# Engineering an Antibody Fv Against a Universal Stress Protein from Corallincola

The target is a universal stress protein from Corallincola, and the binder is an antibody Fv made of VH and VL domains.

Target sequence: MGELSVIYKHILVAIDLGVDSAKVALRGAALARAYGAKLSFVMVEPGIGDSSLEEIELGLDLSARIQPKRQQMMAEFISDNVDYPVTGQWLMSGEMNRQVNKVITATEADLLVAGKHMDHRWFTQHTGQSLAGHVISDLLLVTLETS

Starting design, VH and VL: VH: EVQLVQSGAEVKKPGASVKVSCKASGYTFTLYIMYWVRQAPGQGLEWIGEIRTFDDETNFNEKFKSRATLTVDTSTSTAYLELSSLRSEDTAVYYCARGKGYSYWGQGTLVTVSS VL: DIQMTQSPSSLSASVGDRVTITCKASQNIKQFLAWFQQKPGKAPKGLIRSTSTLLSGVPSRFSGSGSGTDFTLTISSLQPEDFATYYCQQHNSRPLTFGQGTKVEIK

Backbone model:
Amino acid sequence: MGELSVIYKHILVAIDLGVDSAKVALRGAALARAYGAKLSFVMVEPGIGDSSLEEIELGLDLSARIQPKRQQMMAEFISDNVDYPVTGQWLMSGEMNRQVNKVITATEADLLVAGKHMDHRWFTQHTGQSLAGHVISDLLLVTLETS
Amino acid sequence: EVQLVQSGAEVKKPGASVKVSCKASGYTFTLYIMYWVRQAPGQGLEWIGEIRTFDDETNFNEKFKSRATLTVDTSTSTAYLELSSLRSEDTAVYYCARGKGYSYWGQGTLVTVSS
Amino acid sequence: DIQMTQSPSSLSASVGDRVTITCKASQNIKQFLAWFQQKPGKAPKGLIRSTSTLLSGVPSRFSGSGSGTDFTLTISSLQPEDFATYYCQQHNSRPLTFGQGTKVEIK
């Protein structure tokens, strides 16, 4: 209880509501329980952060309606898959590494848990930079077995 | 848009079994738990059980545990409730619902058990 | 098992009235309380989850409050389409349990 629970105090789980997100969430919750840590979630929507002002303005009404729906989807997902107390959930937009690091700083999280496929997809699609090279906390990448 | 479409009404005799289907569309089936709830005529709602769709883990109300089976077919995004050893008090509308907050419900399946 | 007790069991109200329905849990359920509306012959419809979070498409006249064991659904100005039965449900722990319902009728 003592030294192990002091090692990790706040675990942050990154999700994208992809097919593997349930397993990643369960792994993060299991680790939080084992360490007696706080547990929080972050989801980053990549398209909005790189969009032009014209594209954002075209979607302003749609973005308002979509964002509340995305927040609801995230919260329902967490409620279904996580039986451990959740300290916070963060819906961010923009570049993955930058936004995840903002949340790490804001929550003082000392471990980030993410799926290996999510890390690879962000690397290839957005900045050419993986989480592993830029995240400001310890990182655990959940490998996904074929099921 | 999220839709849950259930199979049609059933009339059964005591001792028989019934299998109700719930076909989901408009979302990634494996992200959410499917819940089963019933409502007897003129009565409130009763939780039967739930199934975690990505690995088939189930949890049941103890009242139903010996008689209820929950399954999913991820290739068709369909959940199934089977209830065996039917009794007259099992006459009810059976609902599937998605998510622990029950944000989306199927239209219901009336199961009538009579001799 | 966590028992959910709703009150009142029924009420009569006029269009425009402020309606308050309460739901009491037998144990602390934190904020994990949902509210549903059901009209005769129809499936239930979700209104609120996690005590106060309005679901998409639900009118802003619906609101929820409370914590721990005591929760409230409020309809600030009752409309003709709001005559229905309302249920609370805890989603803190298994088995998931519902209140017995509150029927809201036109006066």

Residues are numbered sequentially along each chain. In the starting model, VH does most of the work. Its CDRs lie over two helical stretches of the target, one containing Ala22 and Leu26 and the other running from Ala75 to Asn81, and they also reach Leu17 and Asp83 in nearby loops. The site is mixed: Leu17, Leu26 and Phe77 are greasy, while Glu76, Asp80 and Asp83 are acidic. VL sits at the edge, with Arg49 against Ala75 and the backbone of Ser56 bonded to Gln72.

All structures and binding outcomes here are computed from modelled interfaces; none has been measured. Each design edits the best design so far and replaces it only if predicted to bind better.

## The VH loops over the helices

The first design carries two edits in CDR-H1, Thr28→Ile and Leu31→Tyr. Predicted classification of the pair: affinity-reducing. In the parent, Leu31 packs on target Leu17 and Phe77 while its backbone hydrogen-bonds to Asn81; Thr28 only grazes Val19. The model finds no reliable placement for either new side chain. Tyrosine may be too large and too polar for the space leucine fills, but the edits are not separated. The starting design stays the best so far.

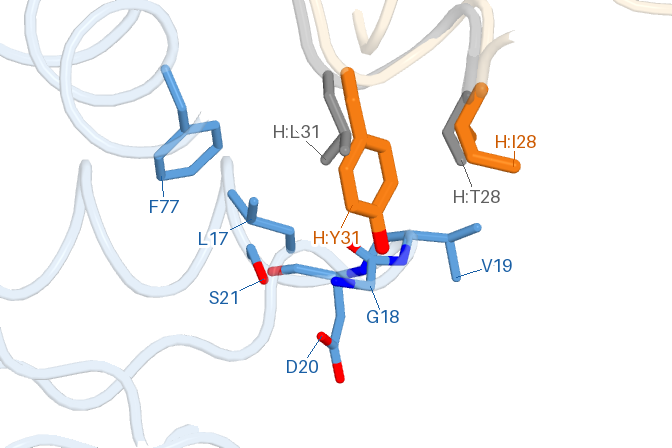
Close-up of VH Leu31→Tyr and Thr28→Ile laid onto the earlier design's pose, with the old side chains gray, the new ones orange, and target residues Leu17, Gly18, Val19, Asp20, Ser21 and Phe77 blue. Only one of the repeated predictions is pictured each time, with dashes for its possible hydrogen bonds; a bond that most other predictions lack is treated as absent in the text.

The next edit is VH Gly99→Lys in CDR-H3. For binding to the target, it is predicted to be harmful, and it is not kept. Gly99 makes only slight contact with target Asp80, and the lysine has no dependable modelled position. Opposite charges might be expected to attract here, so the bulk of the long side chain is a possible reason for the loss.

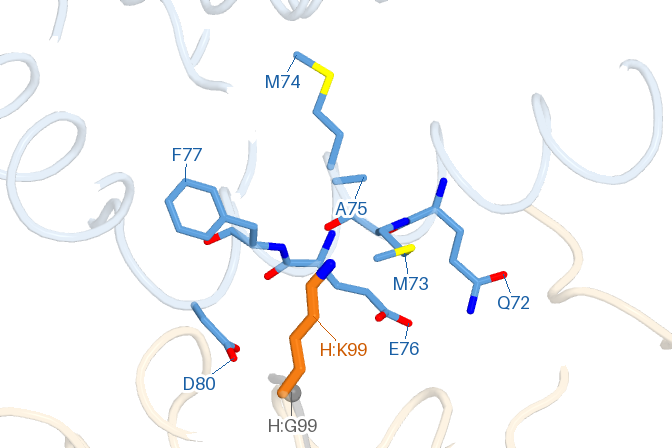
Close-up of VH Gly99→Lys laid onto the earlier design's pose, with target residues Gln72, Met73, Met74, Ala75, Glu76, Phe77 and Asp80.

VH Tyr104→Ser, also in CDR-H3, follows. Bearing this substitution, the binder is predicted to bind the target less strongly, and the parent is retained. Tyr104 has no lasting contact with the target in this pose, and the placement of Ser104 is uncertain. The contacts therefore do not explain the result.

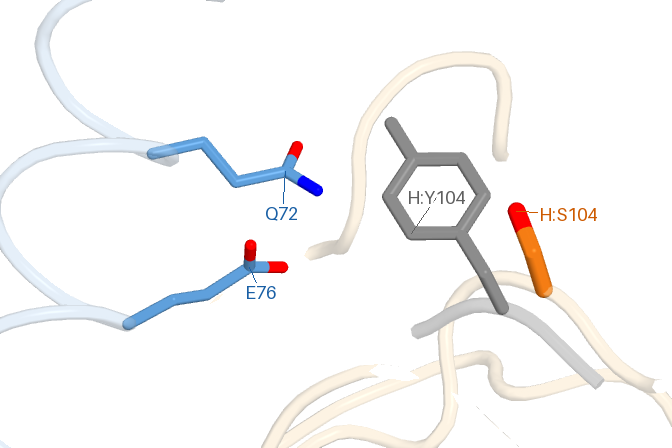
Close-up of VH Tyr104→Ser laid onto the earlier design's pose, with target residues Gln72 and Glu76.

In CDR-H2, the edit is VH Arg52→Phe. Its predicted classification is affinity-reducing, so arginine remains. Arg52 lies against target Leu26, whereas Phe52 cannot be placed with confidence. An aromatic ring beside a leucine looks reasonable on paper, and the contacts give no clear reason for the loss.

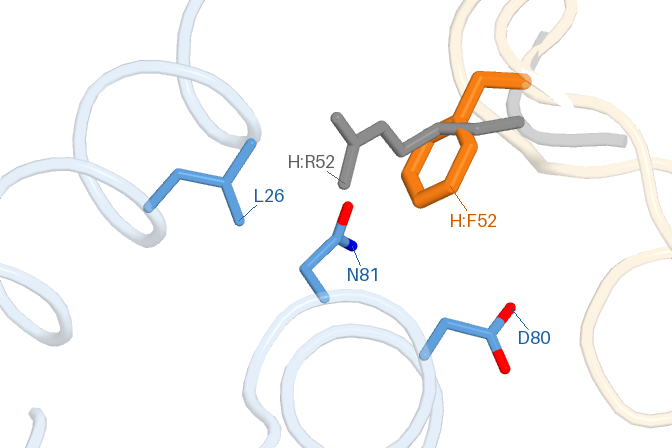
Close-up of VH Arg52→Phe laid onto the earlier design's pose, with target residues Leu26, Asp80 and Asn81.

## The first loops of VL and VH

The edit now moves to CDR-L1, with VL Phe32→Leu. For binding to the target, it is predicted to be beneficial, and it becomes part of the best design so far. Neither side chain has a steady target contact. Elsewhere the model even loses contacts: the bond from VH Tyr32 to the backbone of Met73, the packing of VH Lys100 on Ser79, and the backbone bond from VL Ser56 to Gln72. The gain is thus unexplained by the interface.

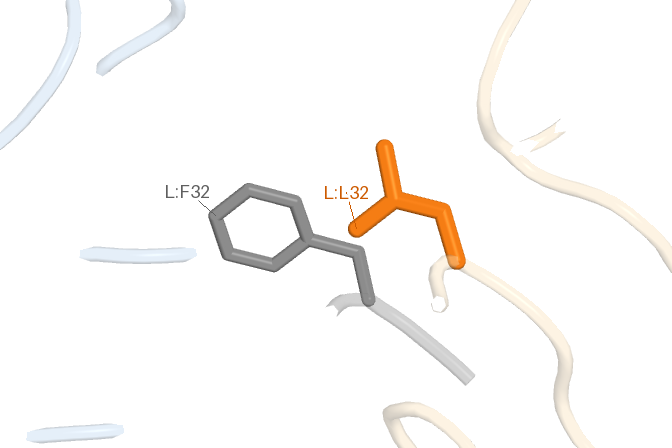
Close-up of VL Phe32→Leu, with no target residue close enough to be drawn.

Two neighbouring CDR-H1 edits come next, VH Leu31→Gly and Tyr32→Asn. Bearing both, the binder is predicted to bind far less strongly, and neither is kept. Leu31 covers target Leu17 and Phe77 and bonds to Asn81 through its backbone; Tyr32 packs on Glu76 and Phe77. No trustworthy pose replaces these contacts. The pair gives up much nonpolar and aromatic surface, a likely reason for the loss, though the share of each edit is unknown.

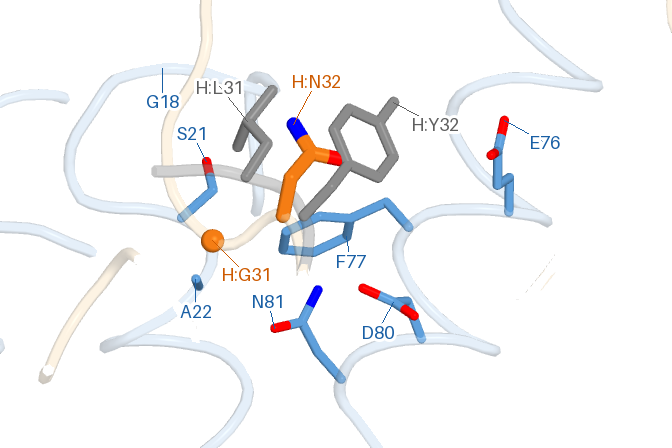
Close-up of VH Leu31→Gly and Tyr32→Asn laid onto the earlier design's pose, with target residues Gly18, Ser21, Ala22, Glu76, Phe77, Asp80 and Asn81.

VH Ile33→Asn in CDR-H1 is then paired with VH Ser103→Tyr in CDR-H3. The predicted classification is affinity-neutral, and the parent stands. Asn33 keeps both the packing on target Asp80 and the backbone bond to it. Ser103 hydrogen-bonds to Glu76, but Tyr103 makes only faint contact with Gln72 and Glu76. The preserved Asp80 contacts may help explain the small net change, although opposing effects could also cancel.

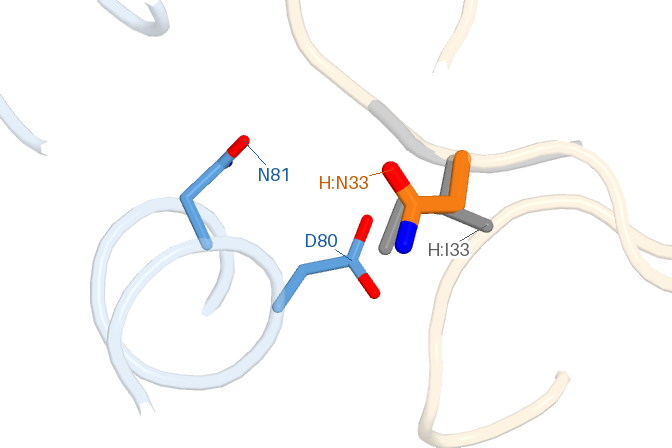
Close-up of VH Ile33→Asn, with target residues Asp80 and Asn81.

VH Tyr32→Val tests that CDR-H1 position alone. For binding to the target, it is predicted to be severely harmful, and tyrosine stays. Tyr32 packs on target Glu76 and Phe77; Val32 has no confidently modelled contacts. Valine lacks the broad aromatic ring, which probably matters beside Phe77.

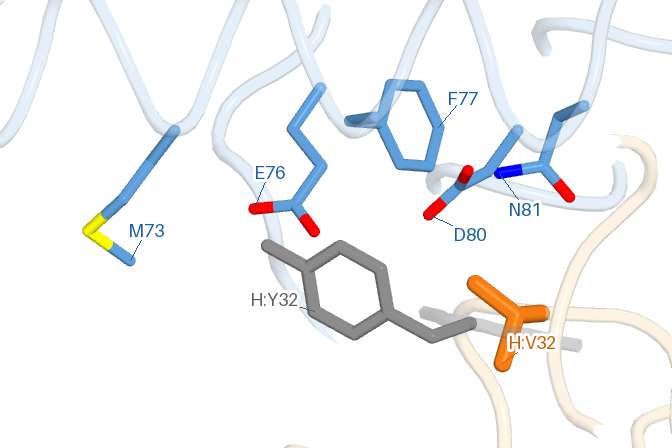
Close-up of VH Tyr32→Val, with target residues Met73, Glu76, Phe77, Asp80 and Asn81.

## CDR-H3 and the VL loops

The next design combines VH Lys100→Ile in CDR-H3 with VL Lys30→Tyr in CDR-L1. Bearing both substitutions, the binder is predicted to bind the target far more strongly, and both are carried forward. Lys100 bonds to the backbone of target Ser79, forms a salt bridge with Asp83, and uses its own backbone to bond to Asp80. Ile100 gives up the charged contact but keeps a backbone-to-backbone bond with Asp80 and packs on that residue. VL position 30 has no steady contact before or after.

The whole pose also shifts. VH Arg98 gains a salt bridge with Asp80, Ser103 a hydrogen bond to Asp80, and Tyr104 one to Glu76, while Tyr32 loses its packing on Glu76 and Ile33 its backbone bond to Asp80. The new polar contacts with acidic residues may underlie the improvement, but the two edits cannot be credited separately.

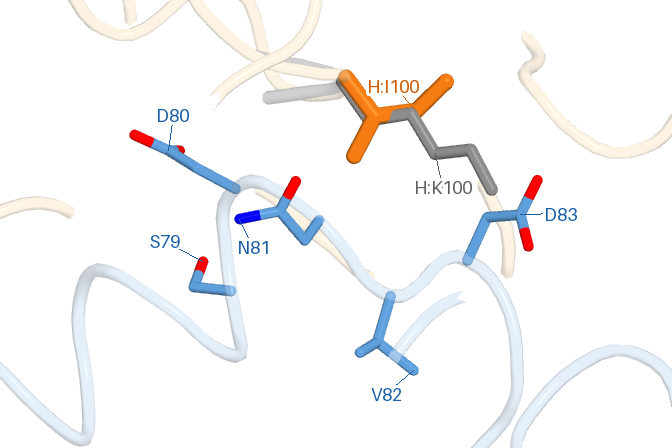
Close-up of VH Lys100→Ile with the old binder laid onto the new pose, with target residues Ser79, Asp80, Asn81, Val82 and Asp83.

VL Asn92→Phe follows in CDR-L3. Its predicted classification is affinity-enhancing, and it joins the best design so far. Asn92 only brushes target Arg33. Phe92 bonds to Arg33 through its backbone and packs on Pro85, while VL Tyr30 also settles on Pro85 and VH Ile100 on Asp83. An aromatic ring is well suited to a proline surface, which offers a plausible reason for the gain.

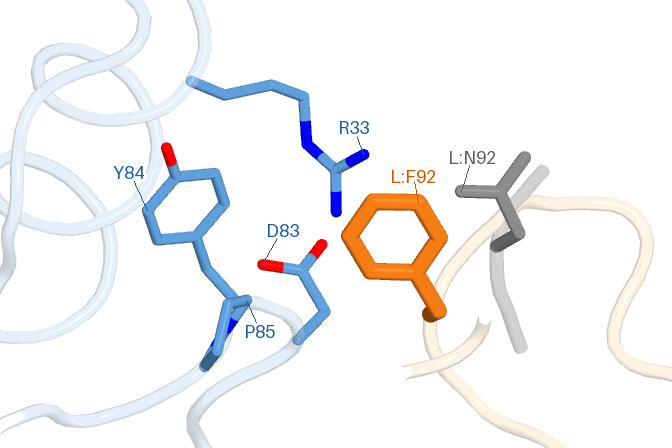
Close-up of VL Asn92→Phe, with target residues Arg33, Asp83, Tyr84 and Pro85.

Two more VL edits are made together, Tyr30→Asn in CDR-L1 and His91→Ala in CDR-L3. For binding to the target, the pair is predicted to be harmful, and it is dropped. Asn30 still packs on target Pro85, but VL Leu32 and Phe92 no longer do. His91 lightly meets Ser79, Val82 and Asp83; Ala91 retains only a slight touch on Asp83. Reduced nonpolar cover over Pro85 may contribute, with neither edit isolated.

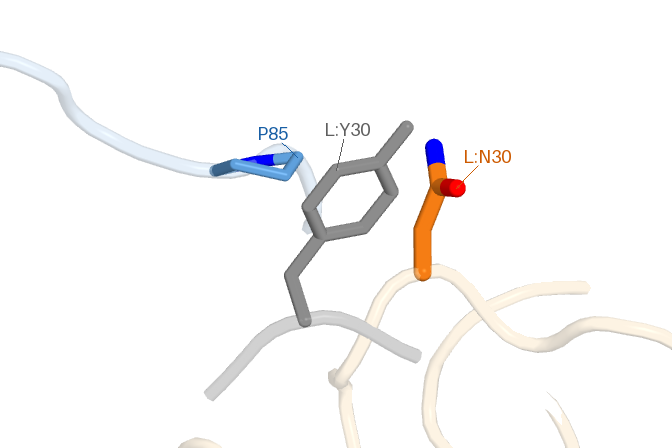
Close-up of VL Tyr30→Asn, with target residue Pro85.

VH Ile100→Ala and VL Phe92→Asp now change CDR-H3 and CDR-L3 together. Bearing both, the binder is predicted to bind far less strongly, and the parent remains. Ala100 keeps the backbone bond with target Asp80 but loses isoleucine's packing on Asp80 and Asp83. Asp92 keeps its backbone bond to Arg33 and adds a salt bridge, yet loses Pro85. The new charge pair evidently does not offset the combined loss of nonpolar surface in the model.

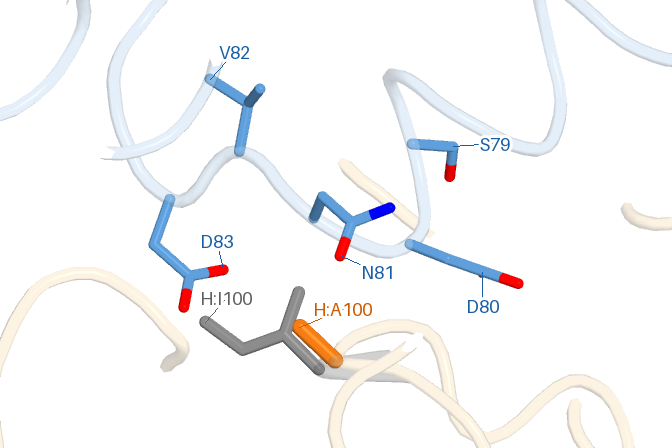
Close-up of VH Ile100→Ala, with target residues Ser79, Asp80, Asn81, Val82 and Asp83.

## VH contacts and the VL edge

VH Leu31→Gly returns, this time with VH Tyr104→Phe in CDR-H3. The predicted classification is strongly affinity-reducing, and neither edit is kept. Gly31 leaves only weak contacts with target Val19, Ala22, Phe77 and Asn81. Tyr104 bonds to and packs on Glu76, but Phe104 does neither steadily; the salt bridge from Arg98 to Glu76 also disappears, while Thr28 gains packing on Val19. Phenylalanine lacks tyrosine's hydroxyl and glycine lacks a side chain, so both edits could plausibly contribute.

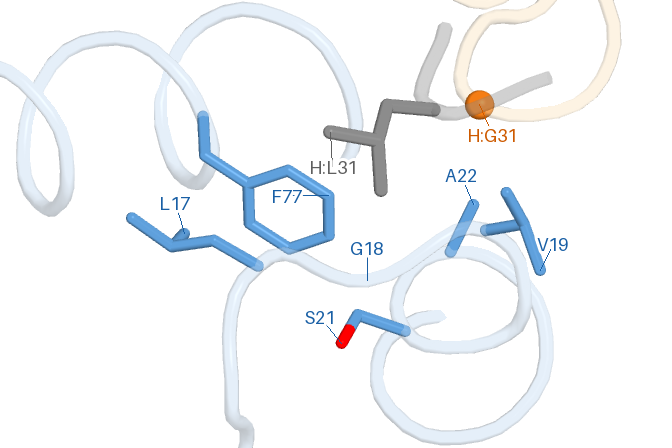
Close-up of VH Leu31→Gly, with target residues Leu17, Gly18, Val19, Ser21, Ala22 and Phe77.

In CDR-H3, VH Gly101→Ser is a single edit. For binding to the target, it is predicted to be inconsequential, and glycine is retained. Gly101 has no steady contact, whereas Ser101 hydrogen-bonds to target Asp80 and Ile100 gains packing on Asn81. Asp80 already has several polar partners, so one more may add little.

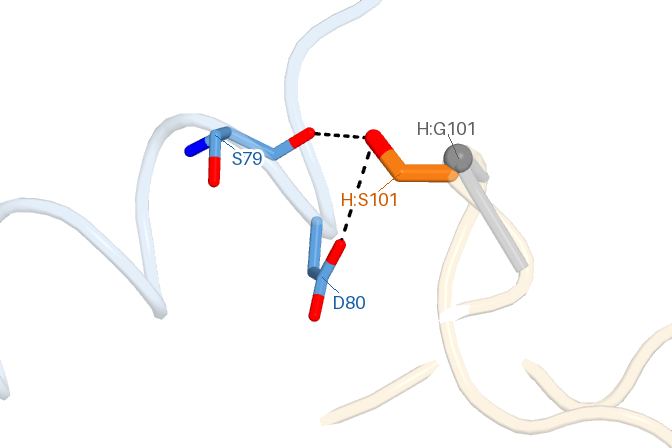
Close-up of VH Gly101→Ser, with target residues Ser79 and Asp80.

CDR-H2 then receives VH Phe54→Leu and Asp55→Phe. Bearing both, the binder is predicted to bind far less strongly, and the original pair stays. Phe54 packs on target Ala22, Lys23 and Leu26; Leu54 turns to Leu144 instead, while Phe55 covers Lys23 and Leu26. Tyr102 gains packing on Asp80, but Ile33 loses Leu26 and Ile100 loses both its backbone bond to Asp80 and its packing there. Moving the aromatic ring by one position does not preserve the interface, and the lost Asp80 contacts may be part of the cost.

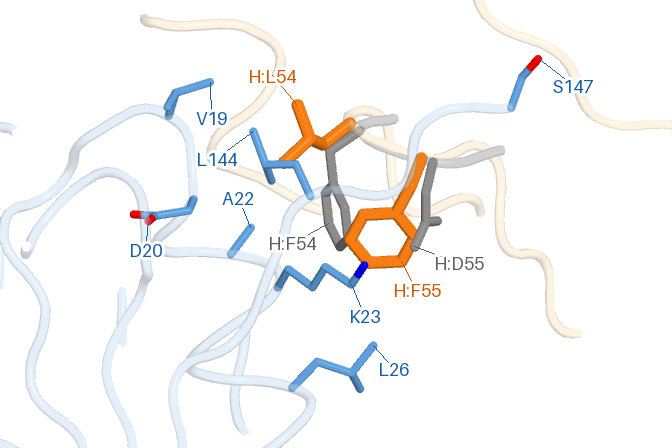
Close-up of VH Phe54→Leu and Asp55→Phe, with target residues Val19, Asp20, Ala22, Lys23, Leu26, Leu144 and Ser147.

VH Leu31→Ser is paired with VL Tyr30→Lys. The predicted classification is strongly affinity-reducing, and the parent is kept. Leu31 packs on target Leu17 and Phe77, with its backbone bonded to Asn81, and VL Tyr30 packs on Pro85. Neither replacement has a reliable pose. Both swap nonpolar or aromatic surface for a more polar group, a likely but shared reason for the drop.

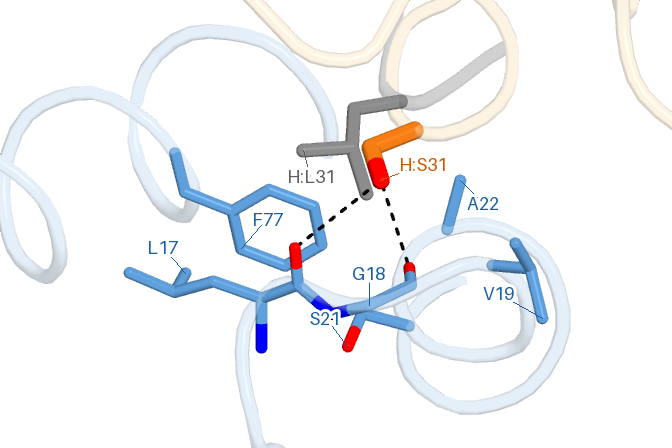
Close-up of VH Leu31→Ser, with target residues Leu17, Gly18, Val19, Ser21, Ala22 and Phe77.

VH Leu31→Asn is joined by VL Ser50→Asp in CDR-L2. For binding to the target, the pair is predicted to be severely harmful, and it is not adopted. The same Leu31 contacts are at stake, while Ser50 only skims target Ser79. Neither new side chain is placed dependably. Asparagine is a polar substitute for a greasy contact, but the added aspartate may also matter near this acidic site.

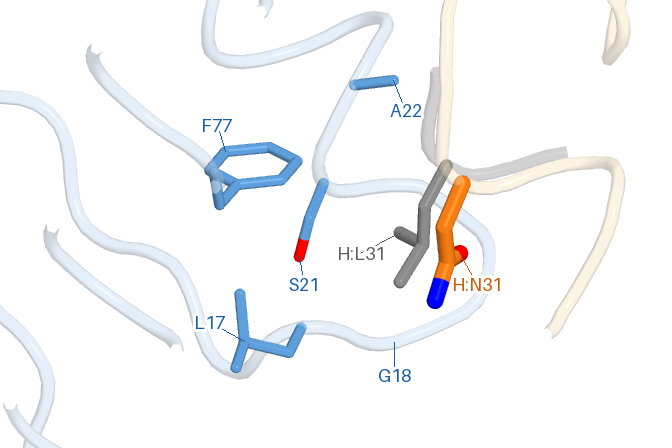
Close-up of VH Leu31→Asn laid onto the earlier design's pose, with target residues Leu17, Gly18, Ser21, Ala22 and Phe77.

## What the target wants from a binder

The best design overall combines VH Lys100→Ile with VL Lys30→Tyr, Phe32→Leu and Asn92→Phe, and is predicted to bind far more strongly than the starting design.

Final design, VH and VL: VH: EVQLVQSGAEVKKPGASVKVSCKASGYTFTLYIMYWVRQAPGQGLEWIGEIRTFDDETNFNEKFKSRATLTVDTSTSTAYLELSSLRSEDTAVYYCARGIGYSYWGQGTLVTVSS VL: DIQMTQSPSSLSASVGDRVTITCKASQNIYQLLAWFQQKPGKAPKGLIRSTSTLLSGVPSRFSGSGSGTDFTLTISSLQPEDFATYYCQQHFSRPLTFGQGTKVEIK

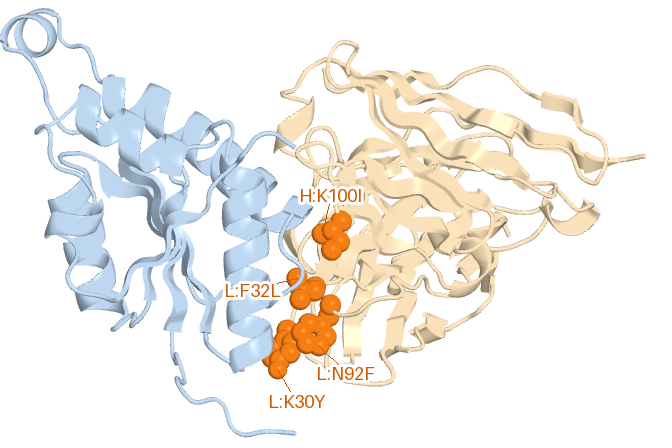
The whole final complex, with the target pale blue, the binder pale orange, and the side chains that differ from the start shown as orange spheres.

The predictions favor a nonpolar and aromatic VH surface over the helices. Position 31 appears to need leucine, which meets target Leu17 and Phe77: tyrosine, glycine, serine and asparagine all accompany losses, though never as lone edits. Position 32 has firmer support for an aromatic residue, because valine alone is strongly unfavorable. Phe54 covers Ala22, Lys23 and Leu26 and is best left in place, with the caveat that its only test also changes Asp55. Arg52 is favored over phenylalanine beside Leu26, for reasons the contacts leave open.

At the acidic patch, the final model places Arg98 against Glu76 and Asp80, Ser103 against Asp80, and Tyr104 against Glu76. Tyrosine at 104 is supported by the loss with serine alone. Ile100 combines backbone bonding to Asp80 with packing on Asp80 and Asp83, but its benefit arrives together with VL Tyr30. Extra polarity is no guarantee of improvement: Lys99 is unfavorable and Ser101 is neutral.

On the VL side, the target offers Pro85, and the predictions favor nonpolar or aromatic side chains around it. Phe92 has the clearest support as a single edit. Leu32 also helps alone and packs on Tyr84 and Pro85 in the final model, although it has no such contact when introduced. Tyr30 fits the same surface, but its value is never isolated. VL Arg94 adds a salt bridge with Asp83. What the predictions advise against is trading this greasy cover for charge, or trimming the VH side chains that reach Leu17, Leu26 and Phe77.